The target is a DUF4913 domain-containing protein from Actinomycetes, possibly just one domain of it: MTTLAPETTQEQPQKGQSTTEQPKQPAFILYMDGPEYQDGLNRLTLWVRHLLLPVYGREVTSNAPWCNRWWEHKEAVAQLYGLWMAWQELTGPESAGTGPATWHRDYLTHIMAALRDPQGPFAGCKPGAHRAKEAPGMDQYPG

The starting binder is a nanobody of 113 residues: QVQLQESGGGLVQAGGSLRLSCAASGNTSALDNMGWYRQAPGKEREFVAAIFNGVYTVYADSVKGRFTISRDNAKNTVYLQMNSLKPEDTAVYYCASLKEPYWGQGTQVTVSS

Backbone model:
């Protein structure tokens, strides 16, 4: 259920169709589509904008690029979503005292290095100048 | 199964204060990642404030310095303290889980000039 449209005086709706059910783990964002994807991206964007970038963002250079329209890069969306999920698990109130160090070492460092690689998903992007990437071609598989 | 219920709305004069509550029934870990949103008539729902992992708070620019989100673990409740209210804060306020798609029913806040 989510109906994401709670109404002024009533339920919420909509579709939204929640219920008497066990809590679920959120689906990985690449399995979402339509309104579900948009909702997941909206929630991820809050975390990226208000926590990740203010705390861990670094100067943008050609050797360490970043795209101001990062959500236009599906690879970045997928990796940042995973980073956010790991953050919730490893730094939450129920995490072990080693959780935050593990998150920094094992997830933040690697994911940000991959995203900011000069040949990574943000290559060629500059502030105000998003550059979409084309996927490489593929021949017809003979199977 | 998490049910979210907002309360504490009402009519208040500009410059006044209100404290909204969002009570969760069921699994209280849902309170760790909660947001407040609002929707004025004829407008899209907009983000107001969030708490991440029970401790890290963030705010929309339009409410920074006036609104405070907080959590009371003992009562399984998240609050939105709204100070220095303005007529443009008039809206239905909703609490929502940021991790899973649970929403409350909304509570009306009306700020008179």
């Amino acid at each position: 259920m989510t109906t994401l449209a709670p109404e002024t005086t009533q339920e919420q709706p909509q579709k939204g169709q929640s219920t008497t059910e066990q809590p679920k783990q959120p689906a990985f964002i690449l399995y979402m589509d339509g309104p579900e994807y948009q909702d997941g991206l909206n929630r991820l964007t809050l975390w990226v904008r208000h926590l990740l970038l203010p705390v861990y963002g670094r100067e943008v250079t050609s050797n360490a690029p970043w795209c101001n329209r990062w959500w236009e890069h599906k690879e970045a969306v997928a990796q940042l979503y995973g980073l956010w999920m790991a953050w919730q698990e490893l730094t939450g109130p129920e995490s072990a005292g080693t959780g935050p160090a593990t998150w920094h070492r094992d997830y933040l460092t690697h994911i940000m290095a991959a995203l900011r690689d000069p040949q990574g998903p943000f290559a060629g992007c500059k502030p105000g100048a998003h550059r979409a990437k084309e996927a490489p071609g593929m021949d017809q598989y003979p199977g | 199964q998490v049910q979210l219920q907002e309360s504490g709305g009402g009519l208040v004069q500009a410059g006044g204060s209100l404290r909204l509550s969002c009570a969760a029934s069921g699994n209280t870990s849902a309170l760790d990642n909660m947001g407040w949103y609002r929707q004025a008539p004829g407008k899209e729902r907009e983000f107001v404030a969030a708490i991440f992992n029970g401790v890290y708070t963030v705010y929309a620019d339009s409410v920074k310095g006036r609104f405070t989100i907080s959590r009371d673990n003992a009562k399984n409740t998240v609050y939105l303290q709204m100070n220095s209210l303005k007529p443009e804060d008039t809206a239905v306020y909703y609490c929502a889980s940021l991790k899973e798609p649970y929403w409350g029913q909304g509570t009306q806040v009306t700020v008179s000039s």

The site is largely helical. Target residues L46, W47, L51, V55, W84 and W87 supply hydrophobic surface, R43, H50, Q88 and T91 offer polar groups, and an adjoining loop carries G92 and P93. Numbering runs sequentially along each chain and follows no antibody scheme. Every structure here is predicted, and every binding outcome is inferred from those predictions rather than measured.

In the binder's CDR2, F52 rests against target L46, W47 and W87, while N53 lies against W87 and G92 and hydrogen-bonds to T91. Binder Y56 touches target L51 and bonds to the backbone of H50, a residue that binder V58 also meets. Elsewhere, binder D32 contacts target P93, framework F47 contacts target L46, and binder E100 contacts target K24. The backbone of binder L98 hydrogen-bonds to target R43. Each step mutates the incumbent, the best binder so far, and is judged against it.

If N27G is engineered into this binder, the target is predicted to find it an essentially unchanged partner. Neither asparagine nor glycine keeps a steady hold on the target from this CDR1 position. The pose shifts, so that the backbone of binder K99 gains a hydrogen bond to target R43 while binder Y56 loses its bond to H50. These changes may offset each other. The starting design remains the incumbent.

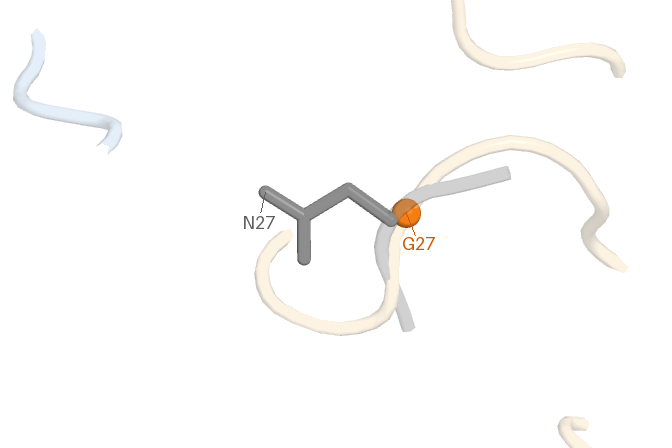
N27G is shown with the old binder laid onto the new pose, the old side chain gray and the new one orange; target residues, blue in close-ups, are here too distant to be drawn. Here and below, any dashes link polar atoms that lie close in one sampled model; some don't hold up in repeat predictions, and the text doesn't count them.

Binding-wise, the variant with F52W, K99R and E100R is predicted to be impaired. The mutations enlarge the CDR2 ring that sits on target L46, W47 and W87, and put arginines in CDR3, where K99 only grazes the target and E100 meets target K24. The variant cannot be placed reliably, so its contacts cannot tell us which mutation is responsible. None is kept.

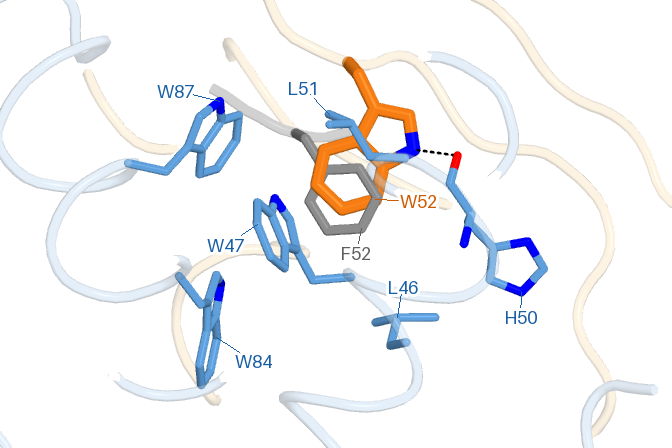
F52W is shown with target L46, W47, H50, L51, W84 and W87.

The next step concerns Y56W alone: predicted binding holds about level. Tryptophan offers a broader ring where the CDR2 tyrosine meets target L51 and the H50 backbone, and it can still donate a hydrogen bond. Whether it uses either feature is unclear, because the modelled pose is uncertain. The incumbent stays.

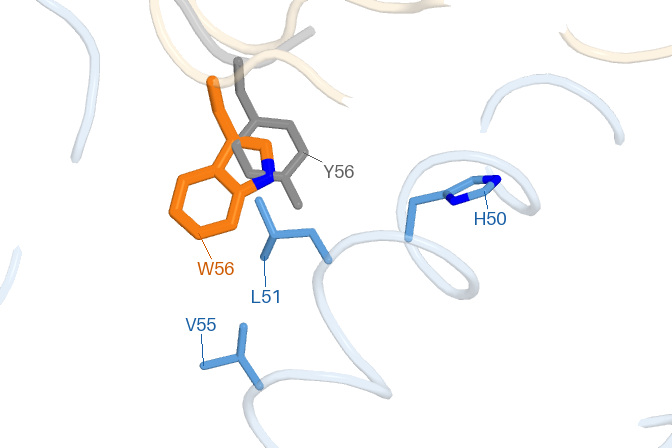
Y56W is shown beside target H50, L51 and V55.

Applied to the incumbent, K99S is predicted to favor binding. The CDR3 lysine only brushes target P26, R43 and Q88, whereas serine hydrogen-bonds to Q88 and, through its backbone, to R43. The pose shifts, and binder N33 comes to rest on target W84. A short polar side chain plausibly lets the loop settle closer, and it removes a positive charge near the target arginine. K99S is carried forward.

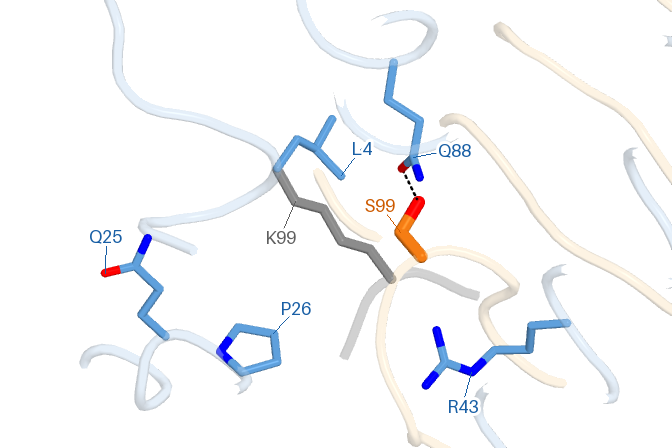
K99S is shown with target L4, Q25, P26, R43 and Q88.

The pair Y56W and V58G earns a flag for a possible gain in predicted affinity. In the incumbent, Y56 simply leans on target L51. Tryptophan keeps that contact, reaches V55 and hydrogen-bonds to the H50 backbone. Glycine gives up most of the valine's packing against H50, and binder L98 loses a contact with target L46.

Removing the valine may give CDR2 the freedom to seat the larger ring. However, Y56W was tested alone only before K99S was adopted, so we cannot divide the credit. Both mutations join the incumbent.

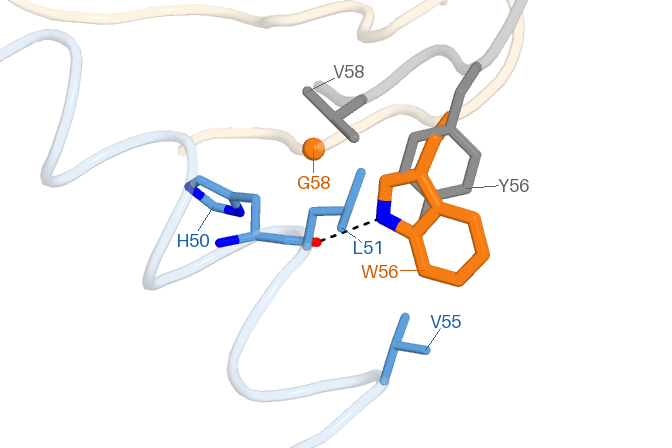
Y56W and V58G are shown with target H50, L51 and V55.

If F52W is introduced by itself, the target is expected to find the binder a looser partner. Phenylalanine here contacts target W47, L51, W84 and W87. Tryptophan keeps W47 and W87 but trades the others for L46 and H50. In the shifted pose, binder N33 also leaves target W84, and a new salt bridge from binder D61 to target R49 apparently fails to compensate. The larger ring seems to push the binder out of register, and F52 stays.

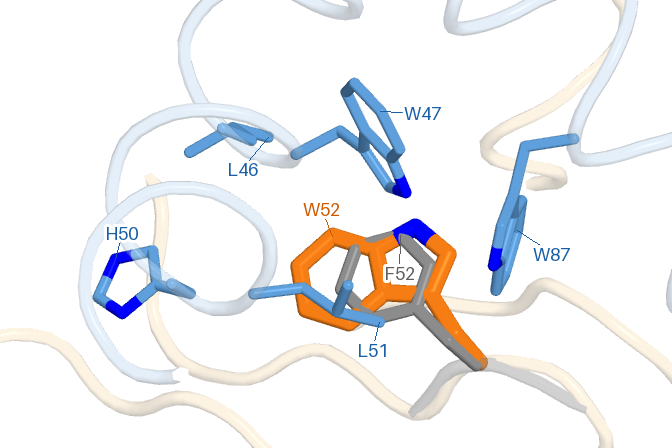
F52W is shown with target L46, W47, H50, L51 and W87, the old binder laid onto the new pose.

In binding terms, the variant with F52A, G58V and L98I is predicted to be severely impaired. Alanine removes the ring from the target's hydrophobic patch, valine restores bulk beside target H50, and isoleucine branches close to the backbone that bonds to target R43. Any of these could be costly, and no dependable pose emerges to distinguish them. The incumbent stands.

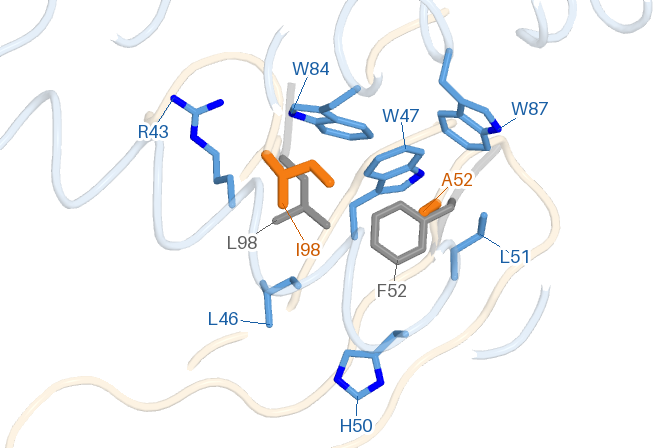
F52A and L98I are shown with target R43, L46, W47, H50, L51, W84 and W87, the variant laid onto the earlier design's pose.

Now consider F52M: predicted binding worsens sharply. Methionine is hydrophobic, but it is flexible and lacks the flat face that phenylalanine presents to target W47, L51, W84 and W87. Its own contacts cannot be assigned with confidence. We can infer that hydrophobicity alone is insufficient here and that shape probably matters. Phenylalanine is retained.

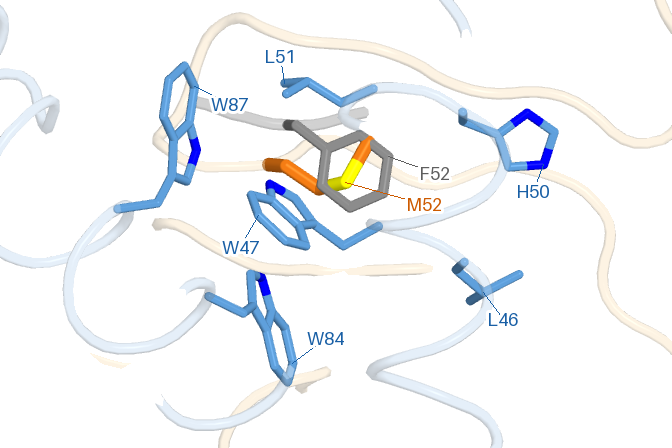
F52M is shown among target L46, W47, H50, L51, W84 and W87.

Made in the incumbent, S99D strongly disfavors predicted binding. The serine bonds to target Q88 and, by its backbone, to R43, while the aspartate variant has no trustworthy pose. An acid near arginine might look attractive, but a backbone bond does not imply that the side chain is placed for a salt bridge. Partly burying a carboxylate may cost more than it returns. S99 stays.

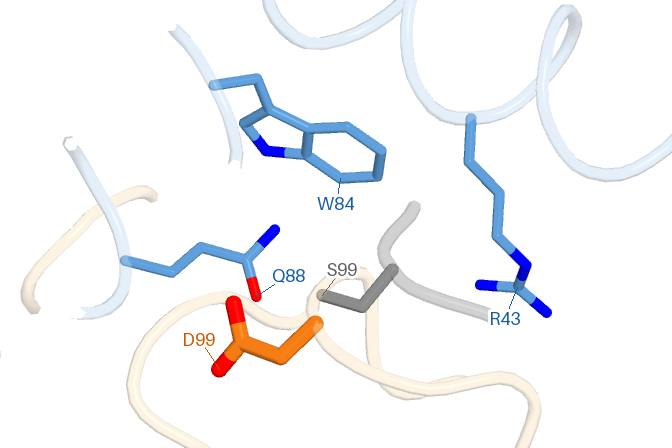
S99D is shown with target R43, W84 and Q88.

The flag on D32Y, M34I and Y102V reads as a possible gain in computed affinity. In CDR1, tyrosine rests on target P93, as aspartate does before it. Binder positions 34 in CDR1 and 102 in CDR3 make no lasting target contact in either form. Aromatic rings often stack well on proline, and the other mutations might influence loop shape, but the unchanged contacts do not explain the gain. All three are carried forward as a group.

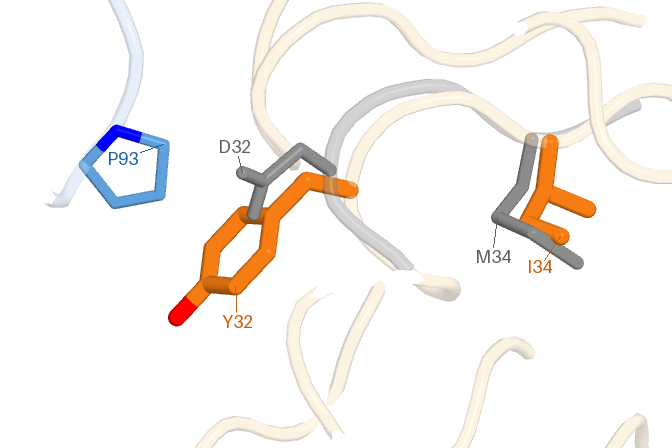
D32Y and M34I are shown with target P93.

If N53Y and L98F are built in together, the target is predicted to find a far looser partner. In the incumbent, N53 lies on target W87 and hydrogen-bonds to both the backbone and side chain of T91. Binder L98 touches target W84 and holds R43 through its backbone. Large rings could crowd either spot, and tyrosine cannot copy the bonding geometry of an amide. With no reliable placement of the variant, the cause stays open. Both mutations are dropped.

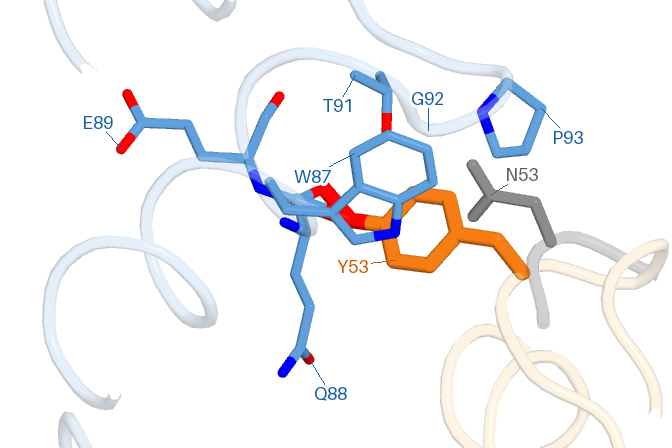
N53Y is shown with target W87, Q88, E89, T91, G92 and P93.

As for binding, the variant with N33Y and G58N is modelled as greatly impaired. Binder N33 in CDR1 sits against target W84, and binder G58 just skims target H50. Both mutations add bulk where room may be limited, but the new pose is too uncertain to confirm crowding at either position. Neither is adopted.

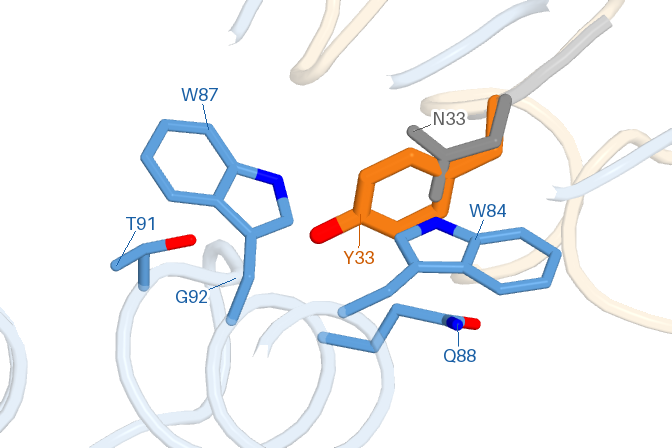
N33Y is shown with target W84, W87, Q88, T91 and G92.

We turn to F52G: expected binding falls steeply. The incumbent's phenylalanine touches target L46, W47, L51, W84 and W87, and glycine has no side chain to offer them. No convincing pose is found. The likely cost is an unfilled hydrophobic patch, perhaps together with a floppier CDR2. The incumbent is kept.

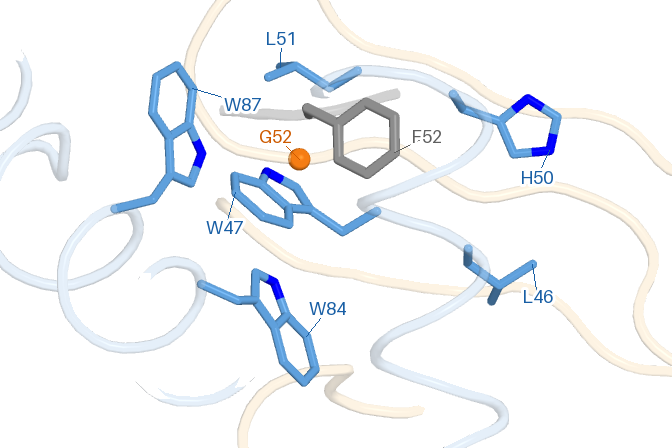
F52G is shown with target L46, W47, H50, L51, W84 and W87.

Applied together, N53E and S99N are predicted to disfavor binding heavily. Glutamate stays against target W87 and hydrogen-bonds to it, but the bonds to T91 disappear. At binder position 99, asparagine touches target Q88 without the serine's hydrogen bonds to Q88 and R43. The pose moves, and binder F52 gains target H50 while losing W84. Polar anchoring suffers in both loops, so either mutation may contribute, and neither is kept.

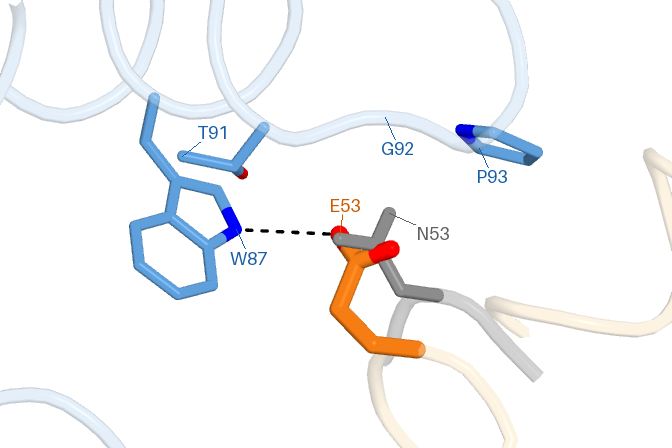
N53E is shown with target W87, T91, G92 and P93.

The combination of N53D and L98I is flagged for a possible large loss of predicted affinity. Aspartate preserves the contact with target W87 and a hydrogen bond to T91, but loses the bond to the T91 backbone, perhaps because it lacks the amide's donor group. Isoleucine keeps the backbone bond to target R43 but no longer reaches W84. The pose shifts, and binder F52 again exchanges target W84 for H50. The two mutations' effects cannot be separated, and the incumbent remains.

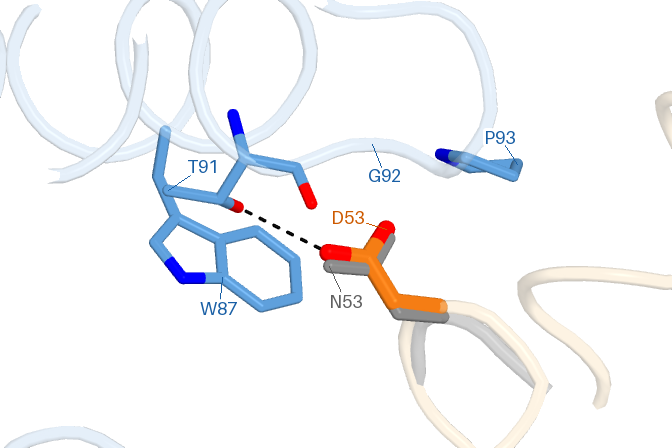
N53D is shown beside target W87, T91, G92 and P93.

The best design overall carries D32Y, M34I, Y56W, V58G, K99S and Y102V. It is predicted to bind far better than the starting nanobody, although confidence in its modelled interface is only moderate.

Its sequence is: QVQLQESGGGLVQAGGSLRLSCAASGNTSALYNIGWYRQAPGKEREFVAAIFNGVWTGYADSVKGRFTISRDNAKNTVYLQMNSLKPEDTAVYYCASLSEPVWGQGTQVTVSS

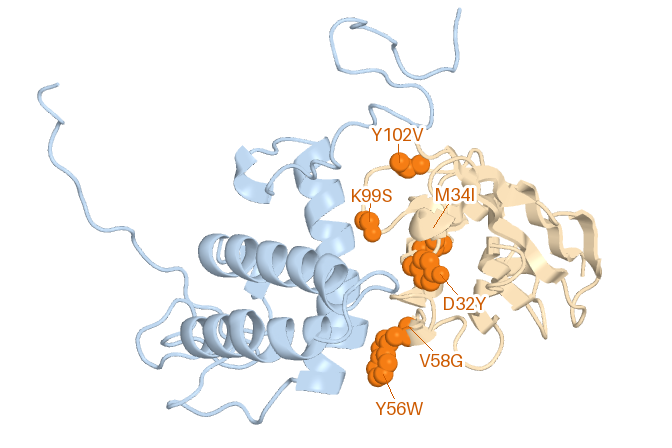
The whole final complex is shown with the target pale blue, the binder pale orange and the side chains that differ from the start as orange spheres.

For this target, the predictions favor a well-fitted aromatic center surrounded by compact polar anchors. The center is phenylalanine at binder position 52, against target L46, W47, L51, W84 and W87. The anchors are serine at 99, bonding to target Q88 and R43, and asparagine at 53, bonding to target T91. Binder N33 and L98 cover target W84, and the L98 backbone also holds R43. The evidence is most direct at positions 52 and 99, since 33, 53 and 98 change only alongside other mutations.

Around that core, the predictions favor tryptophan at binder position 56, against target H50, L51 and V55, in combination with glycine at 58. Framework F47 lies on target L46 and H50. Binder Y32 lies on target P93 and is supported only as a set with I34 and V102.

The predictions argue against enlarging, removing or loosening the ring at binder position 52, and against aspartate at 99. More tentatively, they discourage acidic or bulky residues at 53, a large ring at 33 and replacing the leucine at 98. Be wary, too, of any shift that draws the binder off target W84, a recurring feature of variants predicted to bind less well.